The starting design is a 64-residue minibinder with two helices, and it has no reliably predicted way of sitting on its target, the CYIR protein from Plasmodium. All structures and binding effects here are computed, not observed in an experiment.

Target sequence: MDYNIIYDWYKTFSCLKTIRKINTFVSHNKEKANVEELKIINENKYVSHSIAILTAIGILTTFRKLRRVKFFMFRPILLDVFGLTTSCSFLYLHALYLSRNTISKLIQLNLKESANEGIGNYVVDMYKKEEPKDYLNLVKKAL

Starting binder sequence: MKDFEKMSDEELLKEALKLALRTVELLAKKAAGDSSDEDDDELDEVIFEMNQAFVVVLERALSQ

Each candidate makes one or two swaps in the binder and is compared with the working design, the best so far. Swaps carry forward only when the candidate ranks higher.

## Candidate 1: L27V

Problem: What does L27V do to the interaction with the target?

Solution: It is predicted to loosen it. Valine shortens this first-helix side chain and generally suits helices less well than leucine, but neither version has a dependable pose, so contacts cannot explain the loss.

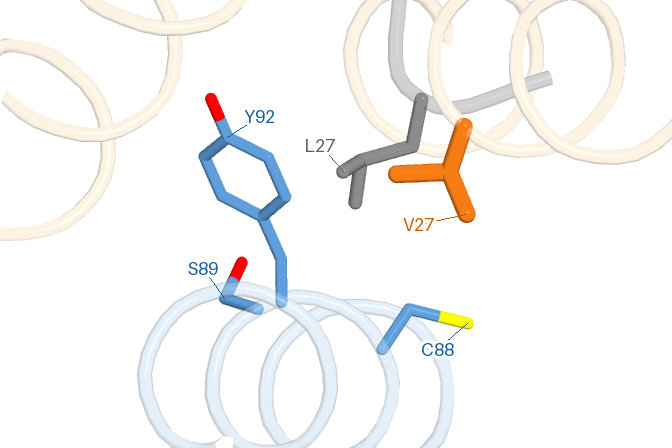
L27V near target Cys88, Ser89 and Tyr92, with the old side chain gray, the new one orange and target residues blue. Each close-up shows one of several predicted models, with close polar atoms joined by dashes; only those that persist from model to model count as bonds in the text.

## Candidate 2: D44F and F54M

Problem: Verdict on D44F with F54M?

Solution: Neutral, by prediction, so the starting design stays. On the second helix, Phe44 rests against target Phe13, while Met54 meets target Phe63 and Phe82. These hydrophobic contacts bring no net gain, though the pairing could hide opposing effects.

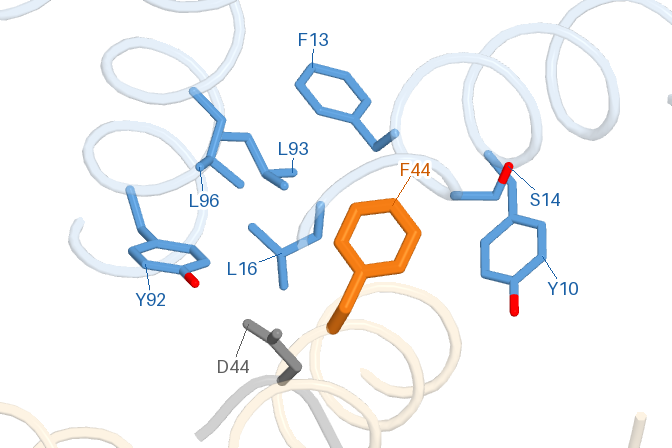
D44F amid target Phe13, Leu16, Tyr92 and Leu93.

## Candidate 3: F54M

Problem: Does F54M alone render the binder less effective?

Solution: No, it is predicted to bind far better, and this becomes the working design. The binder now has a defined pose, with Met54 against target Phe63 and Phe82. Flexible methionine may fit those rings where a rigid phenylalanine cannot. The comparison also suggests that D44F cancels this benefit in candidate 2.

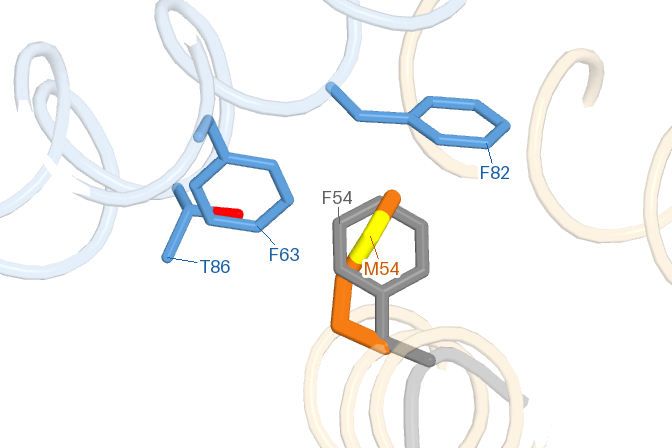
F54M beside target Phe63, Phe82 and Thr86.

## Candidate 4: N51D

Problem: May I ask whether N51D reduces the binder's hold on the target?

Solution: Yes, the predicted hold drops sharply. Binder Asn51 hydrogen-bonds to target Ser89, whereas the aspartate variant cannot be placed reliably. Aspartate is similar in size, but its side chain cannot donate a hydrogen bond, and its charge may be costly to bury.

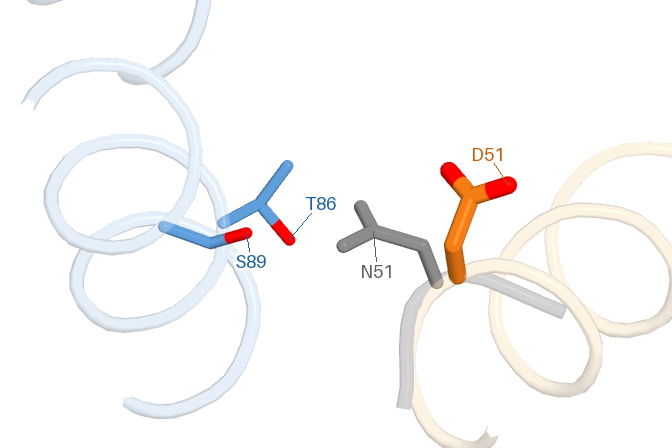
N51D laid onto the earlier pose, near target Thr86 and Ser89.

## Candidate 5: L13F and V57M

Problem: Is the variant with L13F and V57M worse at binding than the working design?

Solution: Yes, it is computed to be far worse. Binder Leu13 nestles among target Phe71, Arg75, Leu78 and Phe82, and binder Val57 touches target Phe72 and Phe82. With both enlarged, the pose becomes uncertain. Crowding is plausible, but either swap could be responsible.

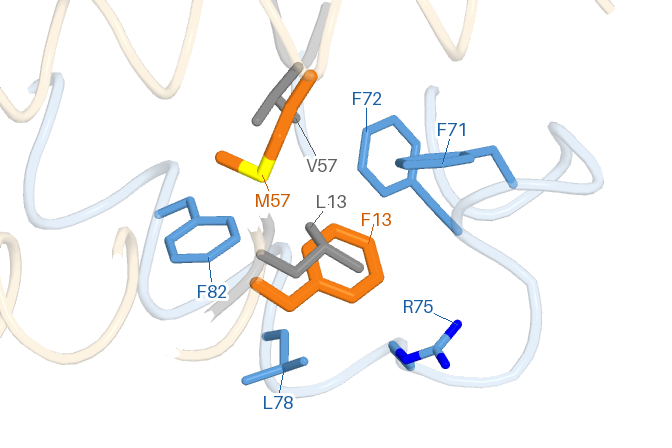
L13F and V57M with target Phe71, Phe72, Arg75, Leu78 and Phe82.

## Candidate 6: M50Y

Problem: What does M50Y do to the interaction?

Solution: It tightens the modelled interaction and is carried forward. Binder Met50 simply leans on target Thr85. Tyrosine lies against target Thr85 and Thr86, and hydrogen-bonds to Thr86 and the backbone of target Phe82. A ring tipped with a hydroxyl seems well matched to this partly polar patch.

Elsewhere, binder Asp44 gains packing with target Lys17 and Arg20, and binder Glu45 with that same lysine. Binder Asp41 loses its salt bridge to the lysine, and binder Val57 parts from target Phe82.

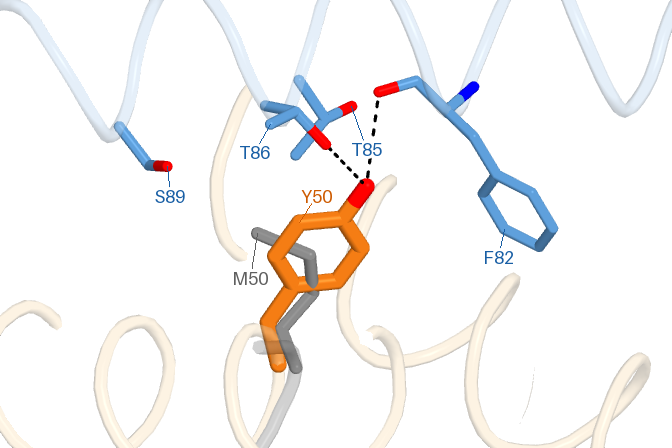
M50Y beside target Phe82, Thr85, Thr86 and Ser89.

## Candidate 7: V57S

Problem: Verdict on V57S?

Solution: Detrimental to predicted binding. Binder Val57 sits against target Phe72, while serine only grazes target Phe71 and Phe72. A small polar side chain probably covers too little of this aromatic surface.

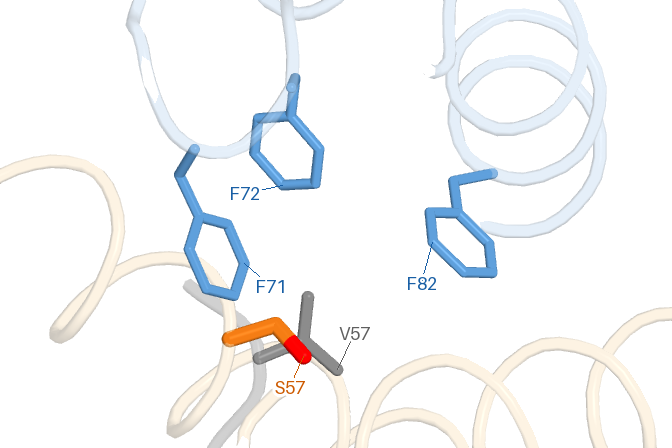
V57S near target Phe71, Phe72 and Phe82.

## Candidate 8: E10Y and L58F

Problem: Do E10Y and L58F render the binder less effective?

Solution: Yes, less effective in the prediction. Binder Glu10 forms a salt bridge with target Arg75, and tyrosine finds no lasting partner. Binder Phe58 keeps leucine's contact with target Phe63 and adds target Leu66. Farther off, binder Asp41 regains its bridge to target Lys17, while binder Asp44 and Glu45 lose the packing gained with M50Y. Neither swap can be singled out.

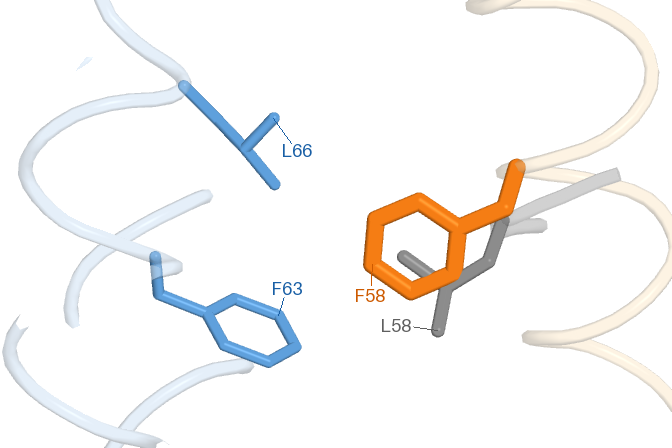
L58F beside target Phe63 and Leu66.

## Candidate 9: V24M

Problem: Does V24M reduce how well the binder holds on?

Solution: No, the computed hold is about the same. Binder Val24 touches target Thr85, and the longer methionine also reaches target Leu84 and Cys88. Wider contact brings no clear benefit here, so the working design keeps valine.

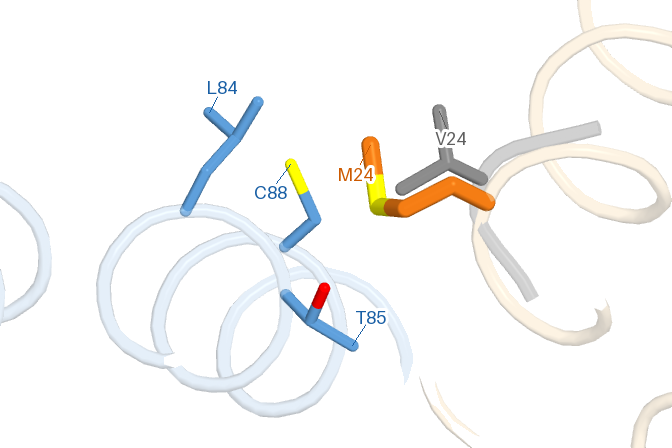
V24M with target Leu84, Thr85 and Cys88.

## Candidate 10: E10G

Problem: Is the E10G variant worse at binding than the working design?

Solution: No, they are predicted to be comparable, and binder Glu10 stays. Glycine gives up the salt bridge to target Arg75 and replaces it with nothing. That bridge appears dispensable, so its loss alone is unlikely to explain candidate 8.

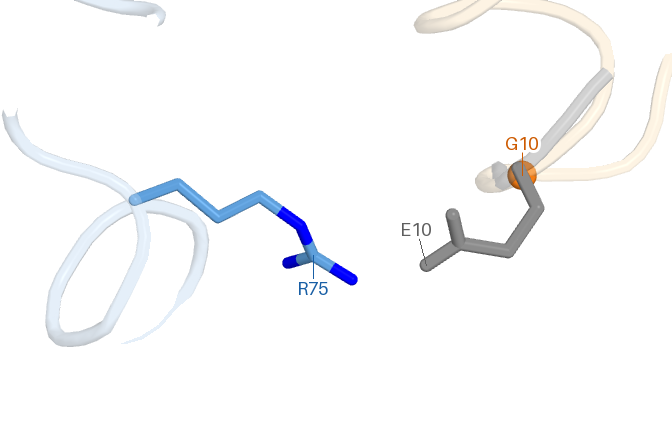
E10G near target Arg75.

## Candidate 11: M54V

Problem: What does M54V do to the interaction?

Solution: It loosens the predicted interaction. Valine still touches target Phe63 and Phe82, but target Lys17 trades its contacts with binder Asp44 and Glu45 for a salt bridge to binder Asp41. Since both phenylalanine and valine fare worse than methionine, this position seems to need reach combined with flexibility.

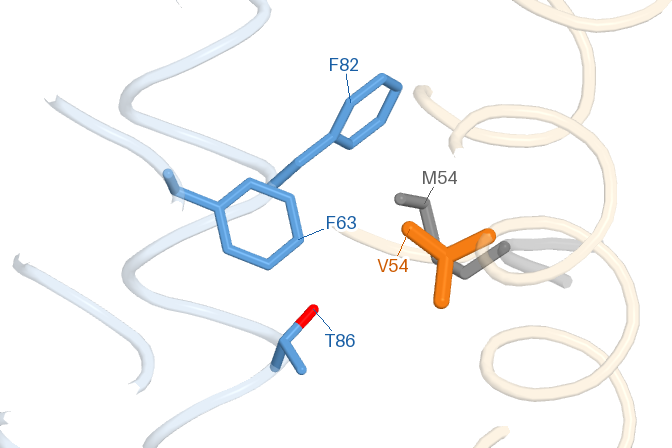
M54V beside target Phe63, Phe82 and Thr86.

## Candidate 12: A20L and D44E

Problem: Verdict on A20L with D44E?

Solution: Strongly detrimental, by prediction, and no trustworthy pose remains. Binder Ala20 lies against target Phe82 and Thr85, where leucine may lack room. Binder Asp44 touches target Leu16 and Lys17, salt-bridges to target Arg20 and hydrogen-bonds to target Tyr92, a network that the longer glutamate could disturb. The two effects cannot be separated.

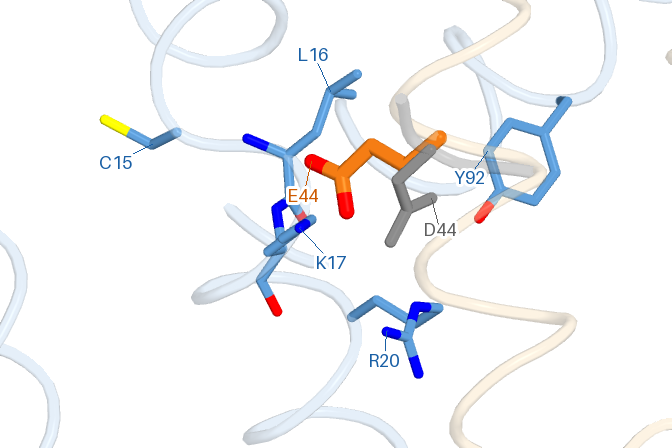
D44E laid onto the earlier pose, near target Leu16, Lys17, Arg20 and Tyr92.

## Candidate 13: L17Y

Problem: Does L17Y render the binder less effective?

Solution: No, it is expected to be about equally effective. Leucine and tyrosine both rest on target Leu78 and Val81. This hydrophobic patch apparently accepts the ring without rewarding it, and leucine stays.

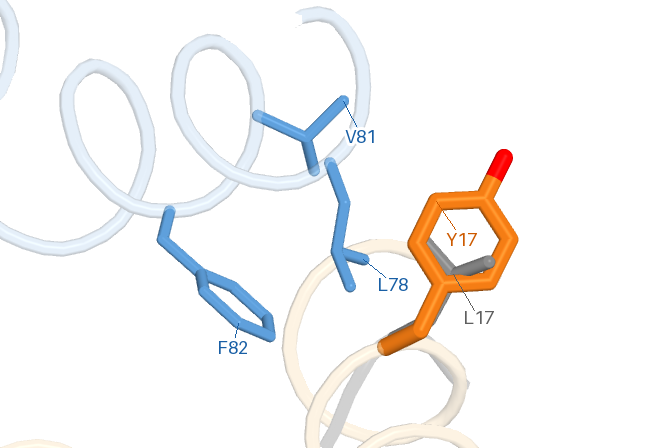
L17Y with target Leu78, Val81 and Phe82.

## Candidate 14: K30L and Y50I

Problem: Do K30L and Y50I reduce the binder's hold?

Solution: Yes, the modelled hold is reduced, and the binder sits differently. Binder Lys30 lies along target Tyr92, whereas leucine only brushes target Asn23 and Ala95. Binder Ile50 meets target Thr85 and Cys88 but lacks tyrosine's hydrogen bonds. Their loss is a plausible cost, though the other swap and the altered pose prevent a firm attribution.

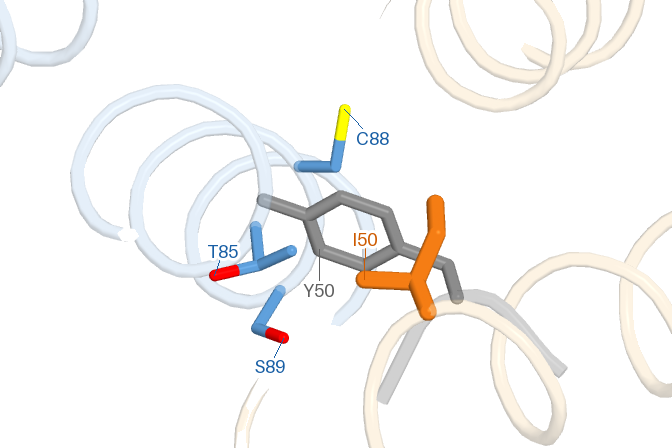
Y50I, with the old binder laid onto the new pose, near target Thr85, Cys88 and Ser89.

## Candidate 15: D40L and I47L

Problem: Is the variant with D40L and I47L worse at binding than the working design?

Solution: Yes, it is predicted to be worse. Binder position 40 still touches target Arg20, and position 47 still meets target Ser89, Tyr92 and Leu93. However, binder Asp44 loses its packing with target Arg20 and its hydrogen bond to target Tyr92, and binder Glu45 loses packing with target Lys17. One or both swaps may act by unsettling these neighbours.

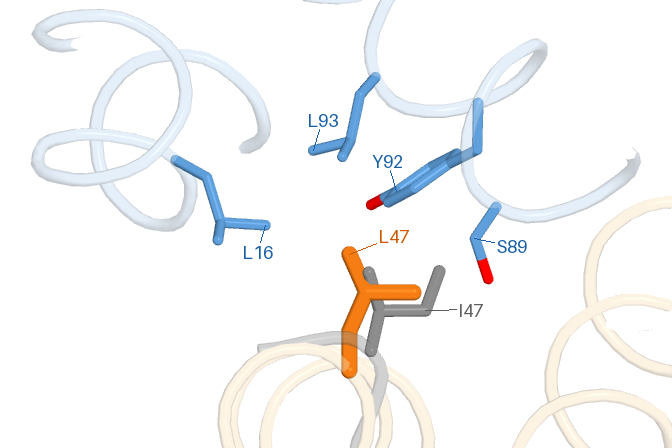
I47L amid target Leu16, Ser89, Tyr92 and Leu93.

## Candidate 16: L27F

Problem: What does L27F do to the interaction?

Solution: Nothing notable; the computed interaction holds, and leucine stays. Phenylalanine keeps leucine's contacts with target Cys88 and Tyr92 and adds target Ser89. Meanwhile, binder Val24 leaves target Thr85 and binder Lys30 leaves target Tyr92, so gains and losses may balance.

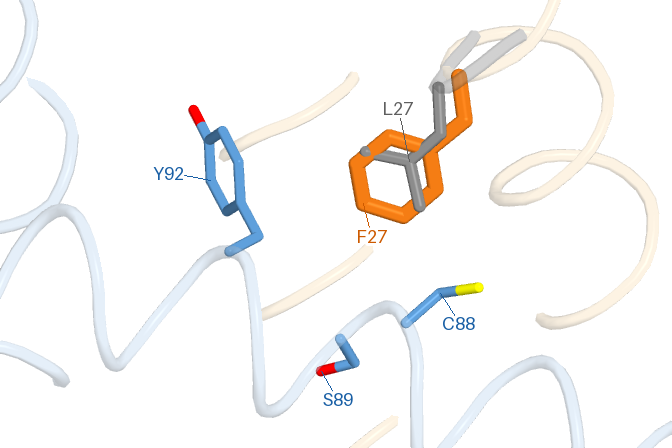
L27F beside target Cys88, Ser89 and Tyr92.

## Candidate 17: V24M and F48V

Problem: Verdict on V24M with F48V?

Solution: Beneficial to predicted binding, and both swaps enter the working design. Binder Met24 again extends beyond target Thr85 to Leu84 and Cys88, while binder Val48 touches target Phe13 as phenylalanine does. V24M alone is neutral, which points to F48V, either by itself or in partnership with it. The contacts do not reveal why the smaller side chain would help.

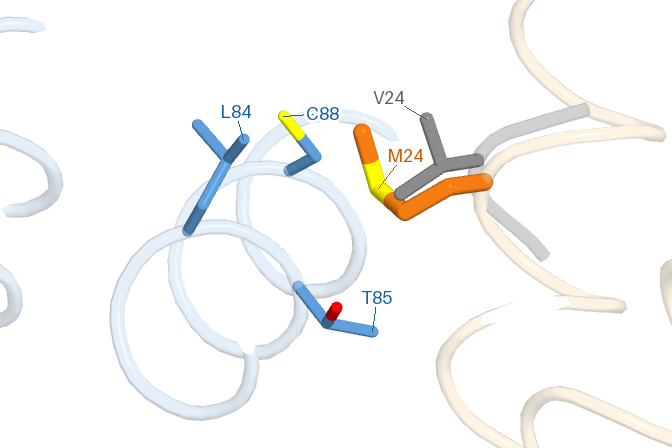
V24M near target Leu84, Thr85 and Cys88.

## Candidate 18: D37E

Problem: Does D37E render the binder less effective?

Solution: No, it is modelled as similarly effective and is not kept. Binder Asp37 has no stable partner on the target, while the longer glutamate forms salt bridges with target Arg20 and Lys21. Competition from water may leave these charge pairs little net value.

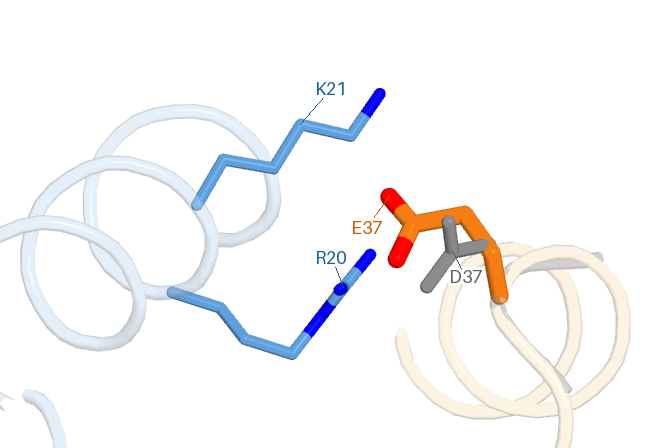
D37E with target Arg20 and Lys21.

## Candidate 19: R60M

Problem: May I ask whether R60M reduces the binder's hold?

Solution: No, the predicted hold is essentially unaffected, and arginine stays. Both side chains lie against target Phe71, suggesting that this contact uses the nonpolar stretch of the side chain and does not need the charge.

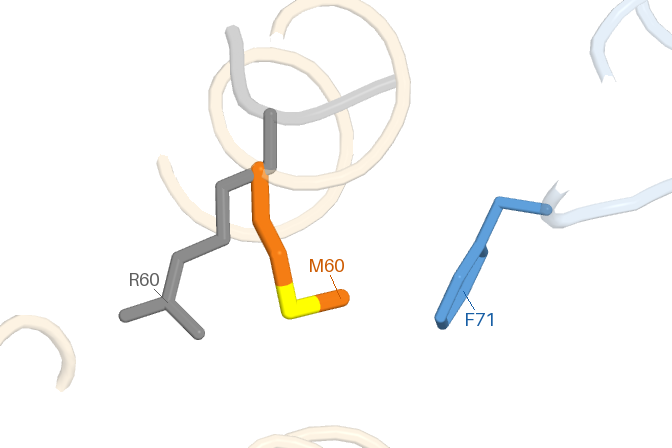
R60M beside target Phe71.

## The resulting design

Candidate 17 is the best overall. It carries V24M, F48V, M50Y and F54M, has a confidently modelled interface, and is predicted to bind far better than the start.

Final binder sequence: MKDFEKMSDEELLKEALKLALRTMELLAKKAAGDSSDEDDDELDEVIVEYNQAMVVVLERALSQ

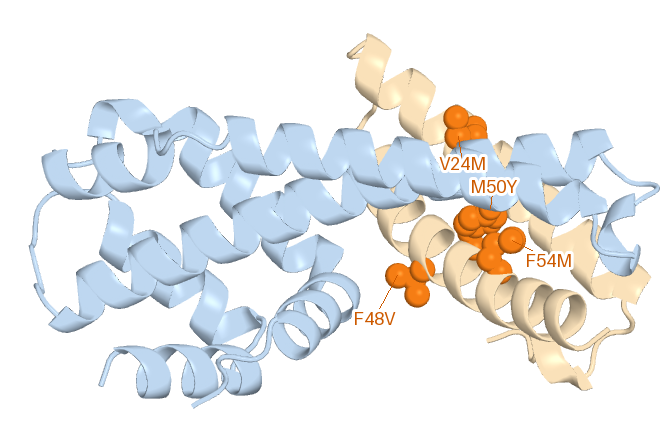
The whole final complex, with the target pale blue, the binder pale orange and side chains that differ from the start as orange spheres.

## What this target wants

The predictions favor a mostly hydrophobic face spanning both binder helices. The clearest preferences are a flexible methionine at binder position 54, against target Phe63 and Phe82, and a tyrosine at 50, hydrogen-bonding to target Thr86 and the Phe82 backbone. Binder Met24 and Val48 are favored as a pair. Position 27 does better with leucine or phenylalanine than its valine result suggests for a shorter chain, position 57 prefers valine to serine, and position 51 strongly prefers neutral asparagine to aspartate.

On the less direct evidence of paired swaps, the predictions also favor keeping binder Leu13, Ile47 and the small Ala20, along with Asp44 between target Arg20 and Tyr92. They warn against extra bulk around target Phe82 at binder positions 13, 20 and 54, and give little reward for salt bridges from positions 10 or 37.